The starting design is a 68-residue minibinder whose β-sheet lies across a helical face of the target, a pyridoxamine 5'-phosphate oxidase N-terminal domain-containing protein from Alphaproteobacteria. All structures and binding changes described here are computed, not measured.

Target: MKEGTAMPLMDIPSTPLEGEALRALTLGDMATLALVLPAAGLENAASPLRKPSLSTLTADGAPATRTVILRALEREARRFSFFTDARSHKVAEIAADPRASLLFYDPACDIQARFSGKAAIHRQGPLADAAWAGAAPPSRRAYLAEAAPGALSSGPVSGLPQDVEGIIPPLERLEEGRRHFALLEFIFEEADILVLSRSGHRRARIRFSAEAAQGTWLYP

Starting design: RLRFRLDDGITAEVTVFSVEDDDGEISYYILIHIRDENDGSSGFVVIRLWEEDGEWRERVTTIRFSRR

The predicted pose of the binder on its target:
Amino acid sequence: MKEGTAMPLMDIPSTPLEGEALRALTLGDMATLALVLPAAGLENAASPLRKPSLSTLTADGAPATRTVILRALEREARRFSFFTDARSHKVAEIAADPRASLLFYDPACDIQARFSGKAAIHRQGPLADAAWAGAAPPSRRAYLAEAAPGALSSGPVSGLPQDVEGIIPPLERLEEGRRHFALLEFIFEEADILVLSRSGHRRARIRFSAEAAQGTWLYP
Amino acid sequence: RLRFRLDDGITAEVTVFSVEDDDGEISYYILIHIRDENDGSSGFVVIRLWEEDGEWRERVTTIRFSRR
């Protein structure tokens, strides 16, 4: 922490930006928002930034979108990580066409960050194994579900086997779900940052390469 | 990626990048992601550096998260 500059301490915006804070935004500030806002989702489980929307392409080229849970962000690798069920439609879709879009929205400050890039699935190997080993038991239990996400059901179900519904089973039981676990990595090259404000919006496109970013203002 | 231990349970991760604006002017950004495992708090120190009239200028902003 550098104390020689008389700068006030600030929190992540908890209300929409207005006035001088809005007017003073630079392209660097927009790039910073793209790299900083998703971190709030990792740091606070209650944050809407923990649950961005991921869009993929179906076999027919149609969009398919669902909420995913942010597990990691490696800023210099431009990579977001998620856990997913290998049986899900998104896994097959990504395997056929890796192009994807990832959207974060913070309703408290009305900022949208949309990332464009490509997704990859890891079912096996050291990356998937490490992700599984680091997953909390409740997260691992999800992969004991008896059918694929989206499969037909005759009535409301959790999908969990009866012996594990409502409890955290022993480690050896949890391990039976490993075969359905997959790590989803999303690598972005571009972010589109939209700051909504009653005073007039701001929007920028940020293209990332290595240790540089190129910013361009856009009409909102 | 650079990671540092500042104290027991307190770490920092540093990200450095440059941004070229519409006028071709370049600013440099240093993002320091500080995590305190002792109380679950975290945040960023954002340092912007640029040259103006032959002198380097800096602006420091702190962004805090609440963590449990």

The binder's second strand pairs with a target strand around Ala213, and its fifth runs along the target's N-terminal loop at Met10. Between them, binder Phe17, Leu31 and Phe44 cover target Leu35, Val36 and Ala39, while polar side chains meet target Glu43 and Arg75.

The first design, T15R/E20M, is predicted to bind more weakly than the start. Binder Thr15 originally grazes target Arg75, and Glu20 makes a backbone hydrogen bond with target Ala213. The variant cannot be placed reliably, and the effects of the two swaps cannot be separated here.

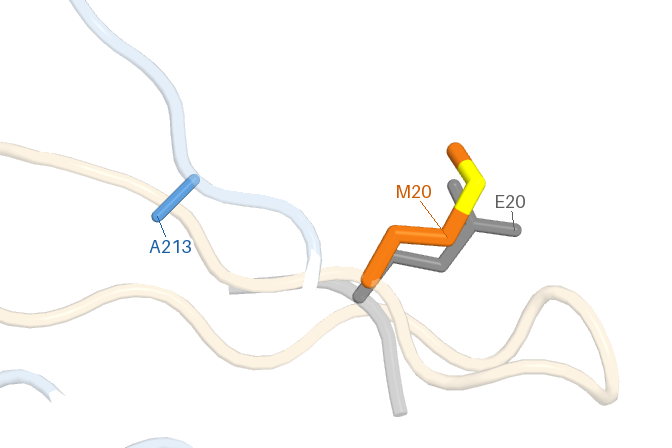
E20M beside target Ala213, with the old side chain in gray, the new one in orange and target residues in blue. Only one of the repeated predictions is pictured each time, with dashes for its possible hydrogen bonds; the discussion ignores those that don't recur across predictions.

R59H/F65Y is also predicted to impair binding. Binder Arg59 starts against target Met7, and Phe65 sits among target Ile12, Val36, Ala39, Ala40 and Glu43. A hydroxyl may be awkward in that mostly nonpolar site, but the new pose is uncertain and either swap could be responsible.

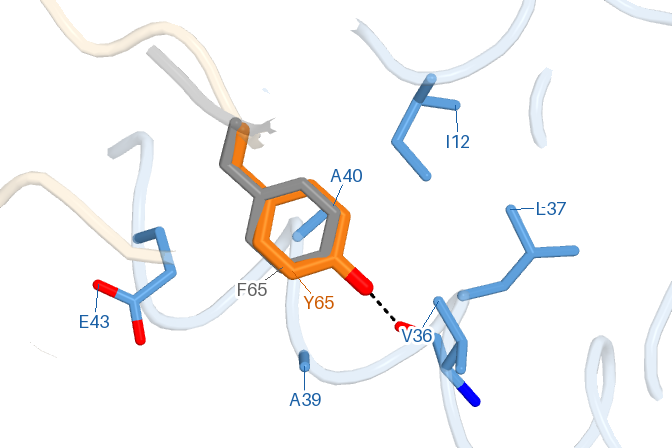
F65Y among target Ile12, Val36, Ala39, Ala40 and Glu43.

D22G/F44I leaves predicted affinity about the same. Ile44 keeps target Val36 but no longer reaches Ala39 or Arg75, and Gly22 gives up faint contacts with target Gly215 through Trp217. A smaller hydrophobic residue seems tolerable at 44, though neither swap is kept.

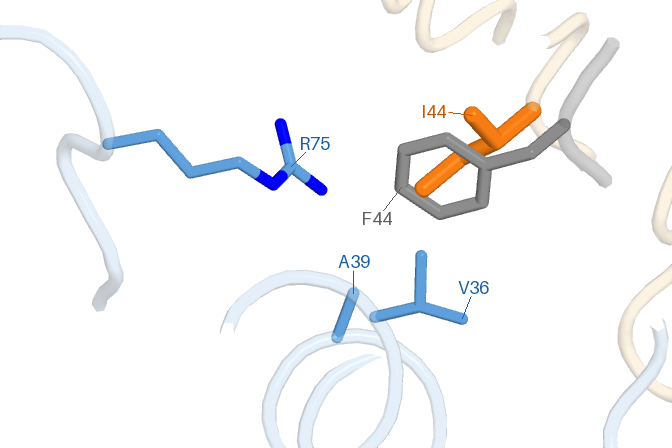
F44I with target Val36, Ala39 and Arg75.

R48I/E58N is computed to be unfavorable. Binder Arg48 only brushes target Thr26, and Glu58 has no lasting partner. These sparse contacts do not explain the loss, and the variant has no dependable pose.

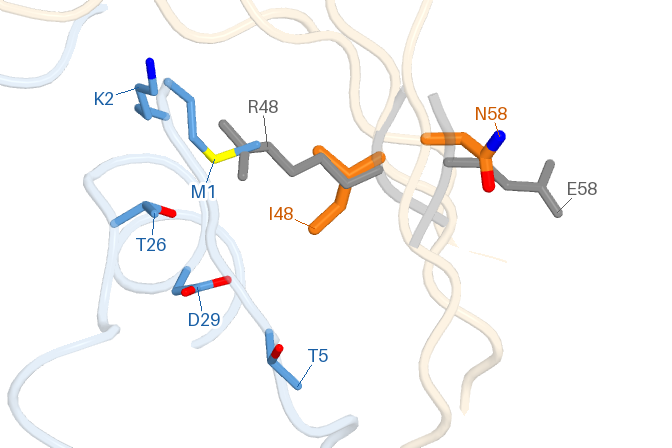
R48I/E58N near target Met1, Lys2, Thr5, Thr26 and Asp29.

With T15R alone, predicted affinity is lower. The swap puts a long, positive side chain where threonine skims target Arg75, so repulsion or crowding is plausible, although the new placement is uncertain. It may account for the first design's loss as well.

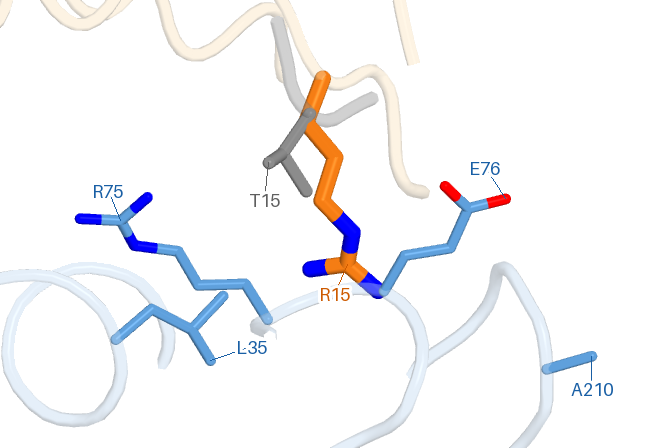
T15R near target Leu35, Arg75 and Glu76.

H33Y/T62I is predicted to bind more tightly and becomes the best design so far. Binder His33 hydrogen-bonded to target Glu43 and Arg75; tyrosine keeps the bond to Glu43 and rests against Arg75. On the fifth strand, Ile62 retains the backbone bond to target Met10 and trades contact with Met1 for Met7 and Leu9. Both larger side chains offer more nonpolar surface, which may outweigh the contacts that binder Ile63 and Phe65 lose with target Val36.

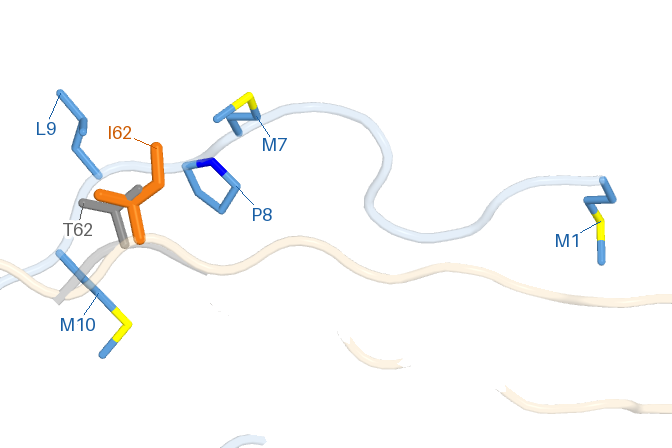
T62I beside target Met1, Met7, Leu9 and Met10.

Added to that design, R35F/I63M makes little difference to predicted binding and is set aside. Phe35 forfeits the arginine's salt bridge to target Glu43, while Met63 touches target Ile12 as isoleucine did. A new contact between binder Arg57 and target Glu3 may offer some compensation.

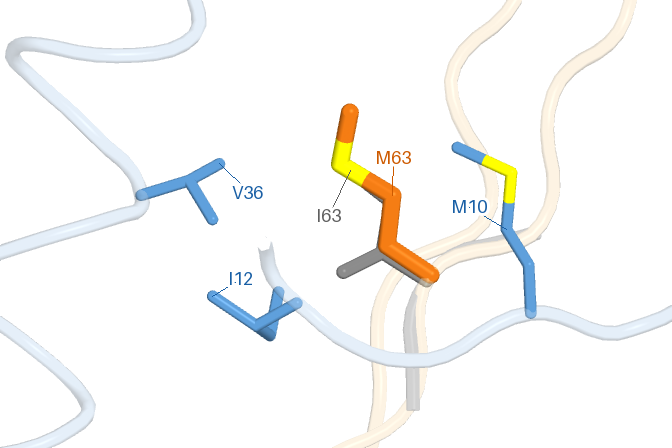
I63M near target Met10, Ile12 and Val36.

Y33N is predicted to bind worse than the best design so far. Asparagine hydrogen-bonds to target Arg75, but it loses both the bond to Glu43 and the ring's contact with Arg75. This suggests that tyrosine is valuable because it is long enough to engage both residues.

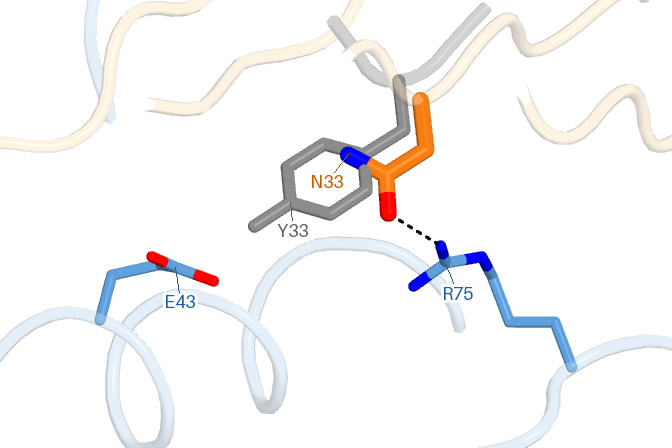
Y33N with target Glu43 and Arg75.

For F44H/R68Y, predicted affinity is far lower, and no reliable pose emerges. Binder Phe44 had covered target Val36, Ala39 and Arg75, whereas Arg68 was only marginally in touch with Glu43. Since isoleucine was tolerated at 44, histidine's polarity is a likely problem, but R68Y may contribute.

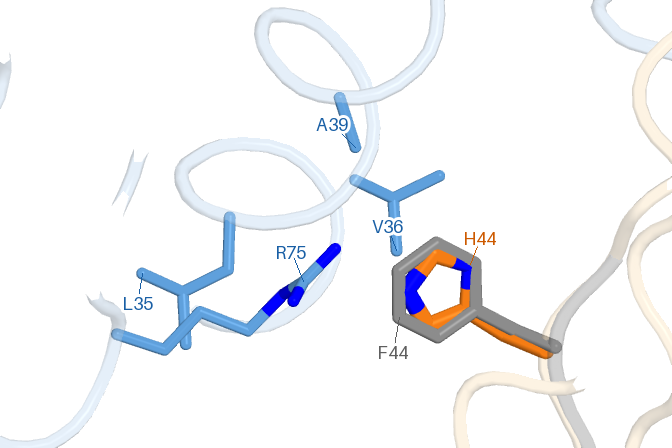
F44H among target Leu35, Val36, Ala39 and Arg75.

S66R is computed to be roughly neutral and is not retained. The binder's loop serine lies just within reach of target Asp11, yet arginine forms no persistent contact despite its complementary charge.

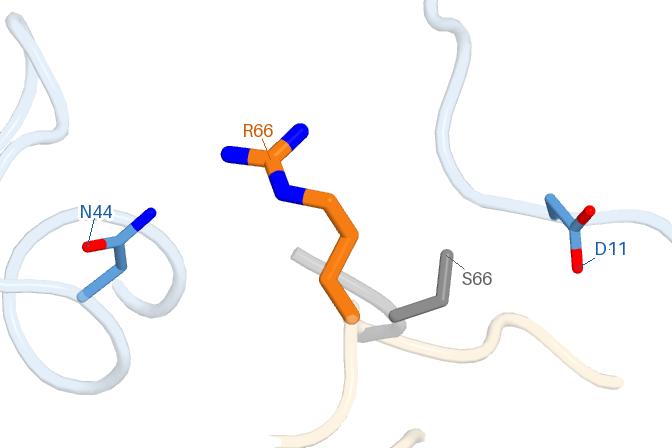
S66R near target Asp11 and Asn44.

E25K is predicted to improve binding and is carried forward. Neither side chain at this third-strand position contacts the target consistently. Elsewhere, binder Asp22 gains a hydrogen bond to target Trp217, while Glu20 loses its backbone bonds to target Ala213 and Gly215. The charge reversal may act indirectly by shifting this acidic stretch of the binder, but the contacts do not settle the cause.

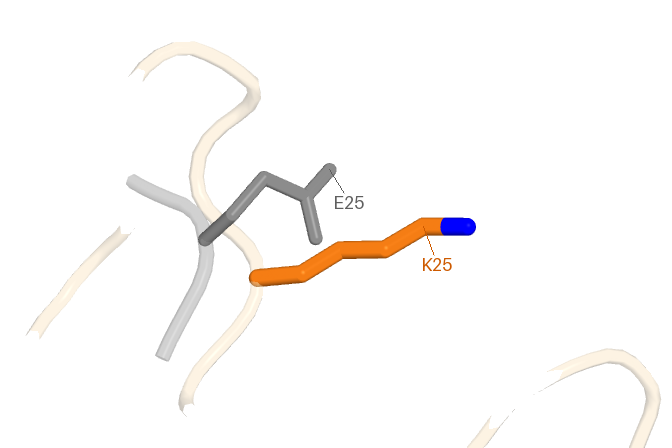
E25K, with no target residue close enough to be drawn.

R57P/R64A is predicted to bind far more weakly. In the best design so far, binder Arg57 lies against target Lys2 and Glu3, and Arg64 combines a salt bridge to Asp11 with backbone bonds to Met10 and Ile12. Alanine cannot make that salt bridge, and proline may distort the fifth strand. Either could matter, and the variant's placement is unresolved.

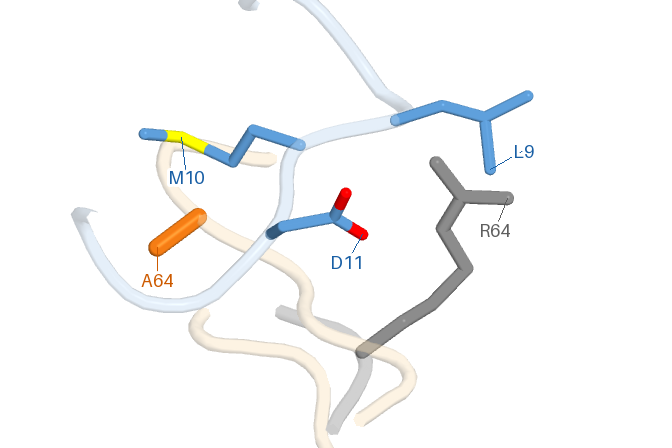
R64A laid onto the earlier design's pose, beside target Leu9, Met10 and Asp11.

D22Q/S66P is computed to be favorable, and both swaps join the best design so far. Where Asp22 hydrogen-bonded to target Trp217, the longer, neutral glutamine bonds to that residue's backbone and leans on Thr216. Pro66 lightly contacts target Ile12 and may stiffen its own loop. Binder Glu20 regains both backbone bonds and Arg68 settles against target Glu43, although contacts with target Ala31 and Thr26 are lost. Better strand pairing could explain the gain, but neither swap is tested alone.

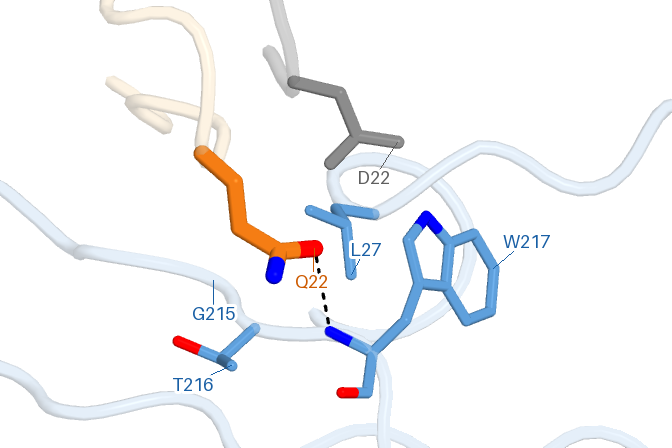
D22Q with target Leu27, Gly215, Thr216 and Trp217.

R35H lowers predicted affinity. The shorter, mostly uncharged histidine loses the salt bridge to target Glu43 and finds no other partner. That loss may not be the whole explanation, because R35F/I63M removed the same bridge from an earlier design at no net cost.

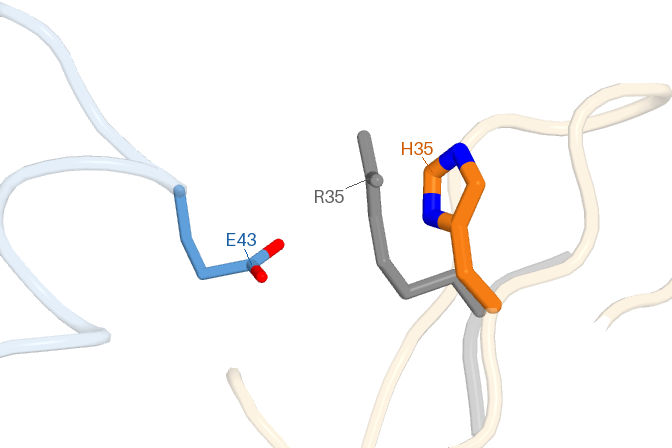
R35H near target Glu43.

Predicted binding is essentially unchanged by R1S/F65L, which is not kept. Ser1 preserves the hydrogen bond to target Glu76, as expected for a bond made through the backbone. Leu65 still meets target Ile12, Ala39 and Ala40 but falls short of Glu43, suggesting that an aromatic ring is optional here.

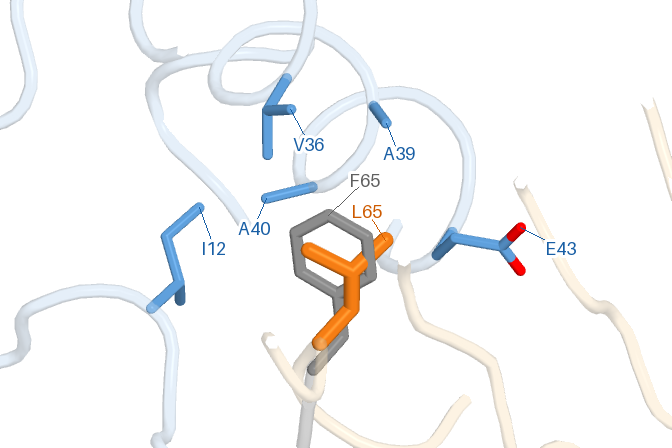
F65L among target Ile12, Val36, Ala39, Ala40 and Glu43.

R48F is predicted to bind worse. Phenylalanine loses the arginine's faint contact with target Thr26, and although several contacts appear elsewhere, none explains the decline. Together with R48I/E58N, this hints that position 48 prefers a polar or charged side chain.

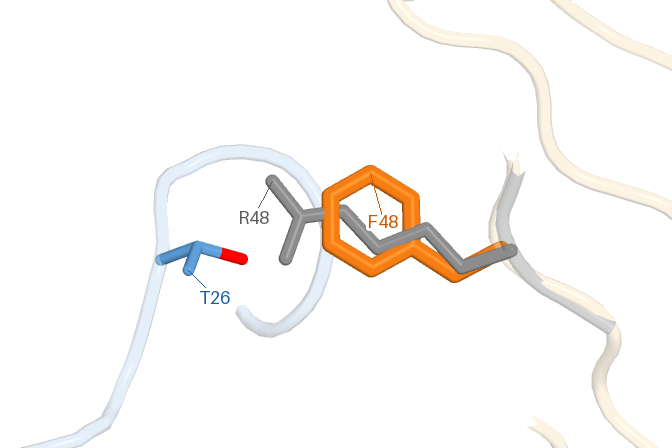
R48F near target Thr26.

E20I/E58V has little effect on predicted affinity and is left out. Ile20 maintains the backbone bonds to target Ala213 and Gly215 and adds contact with Gln214, while Val58 loses a slight contact with target Glu3. The pairing at 20 appears not to require glutamate.

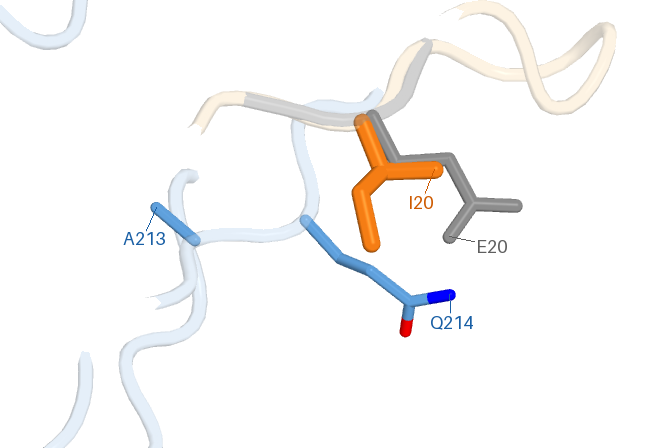
E20I beside target Ala213 and Gln214.

The best design overall carries D22Q/E25K/H33Y/T62I/S66P. It is predicted to bind far more tightly than the start, and its interface is modelled with confidence.

Final design: RLRFRLDDGITAEVTVFSVEDQDGKISYYILIYIRDENDGSSGFVVIRLWEEDGEWRERVTIIRFPRR

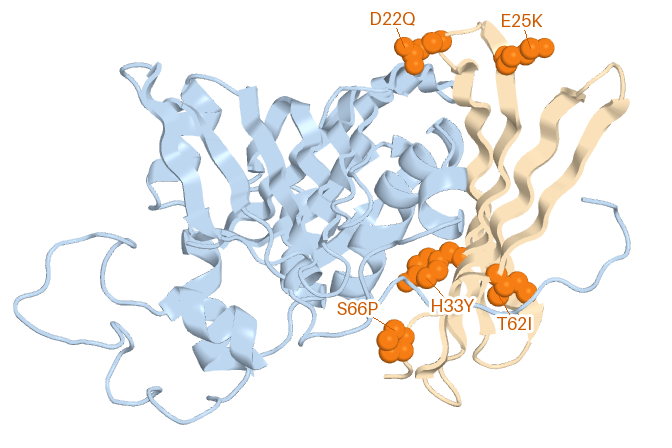
The final complex, with the target in pale blue, the binder in pale orange and the side chains that differ from the start as orange spheres.

For this target, the predictions favor a sheet held by backbone hydrogen bonds on two sides: binder positions 18 and 20 pair with target Glu211, Ala213 and Gly215, and positions 62 and 64 with Met10 and Ile12. Between them, hydrophobic residues at binder positions 17, 19, 31, 44, 46, 63 and 65 cover the target's helical face and Ile12, with aliphatic alternatives apparently acceptable at 44 and 65. The best design uses Tyr33 to span target Glu43 and Arg75, Ile62 against target Leu9, and Gln22 against target Thr216 and Trp217. Its Glu13 pairs with target Arg75, its Arg35 and Arg68 with Glu43, and its Arg64 with Asp11. Lysine is preferred to glutamate at 25, even without a direct contact.

The predictions disfavor arginine at binder position 15, asparagine at 33, histidine at 35 and phenylalanine at 48. On evidence from paired swaps only, they also argue against added polarity at 44 or 65, proline at 57 and loss of the arginine at 64.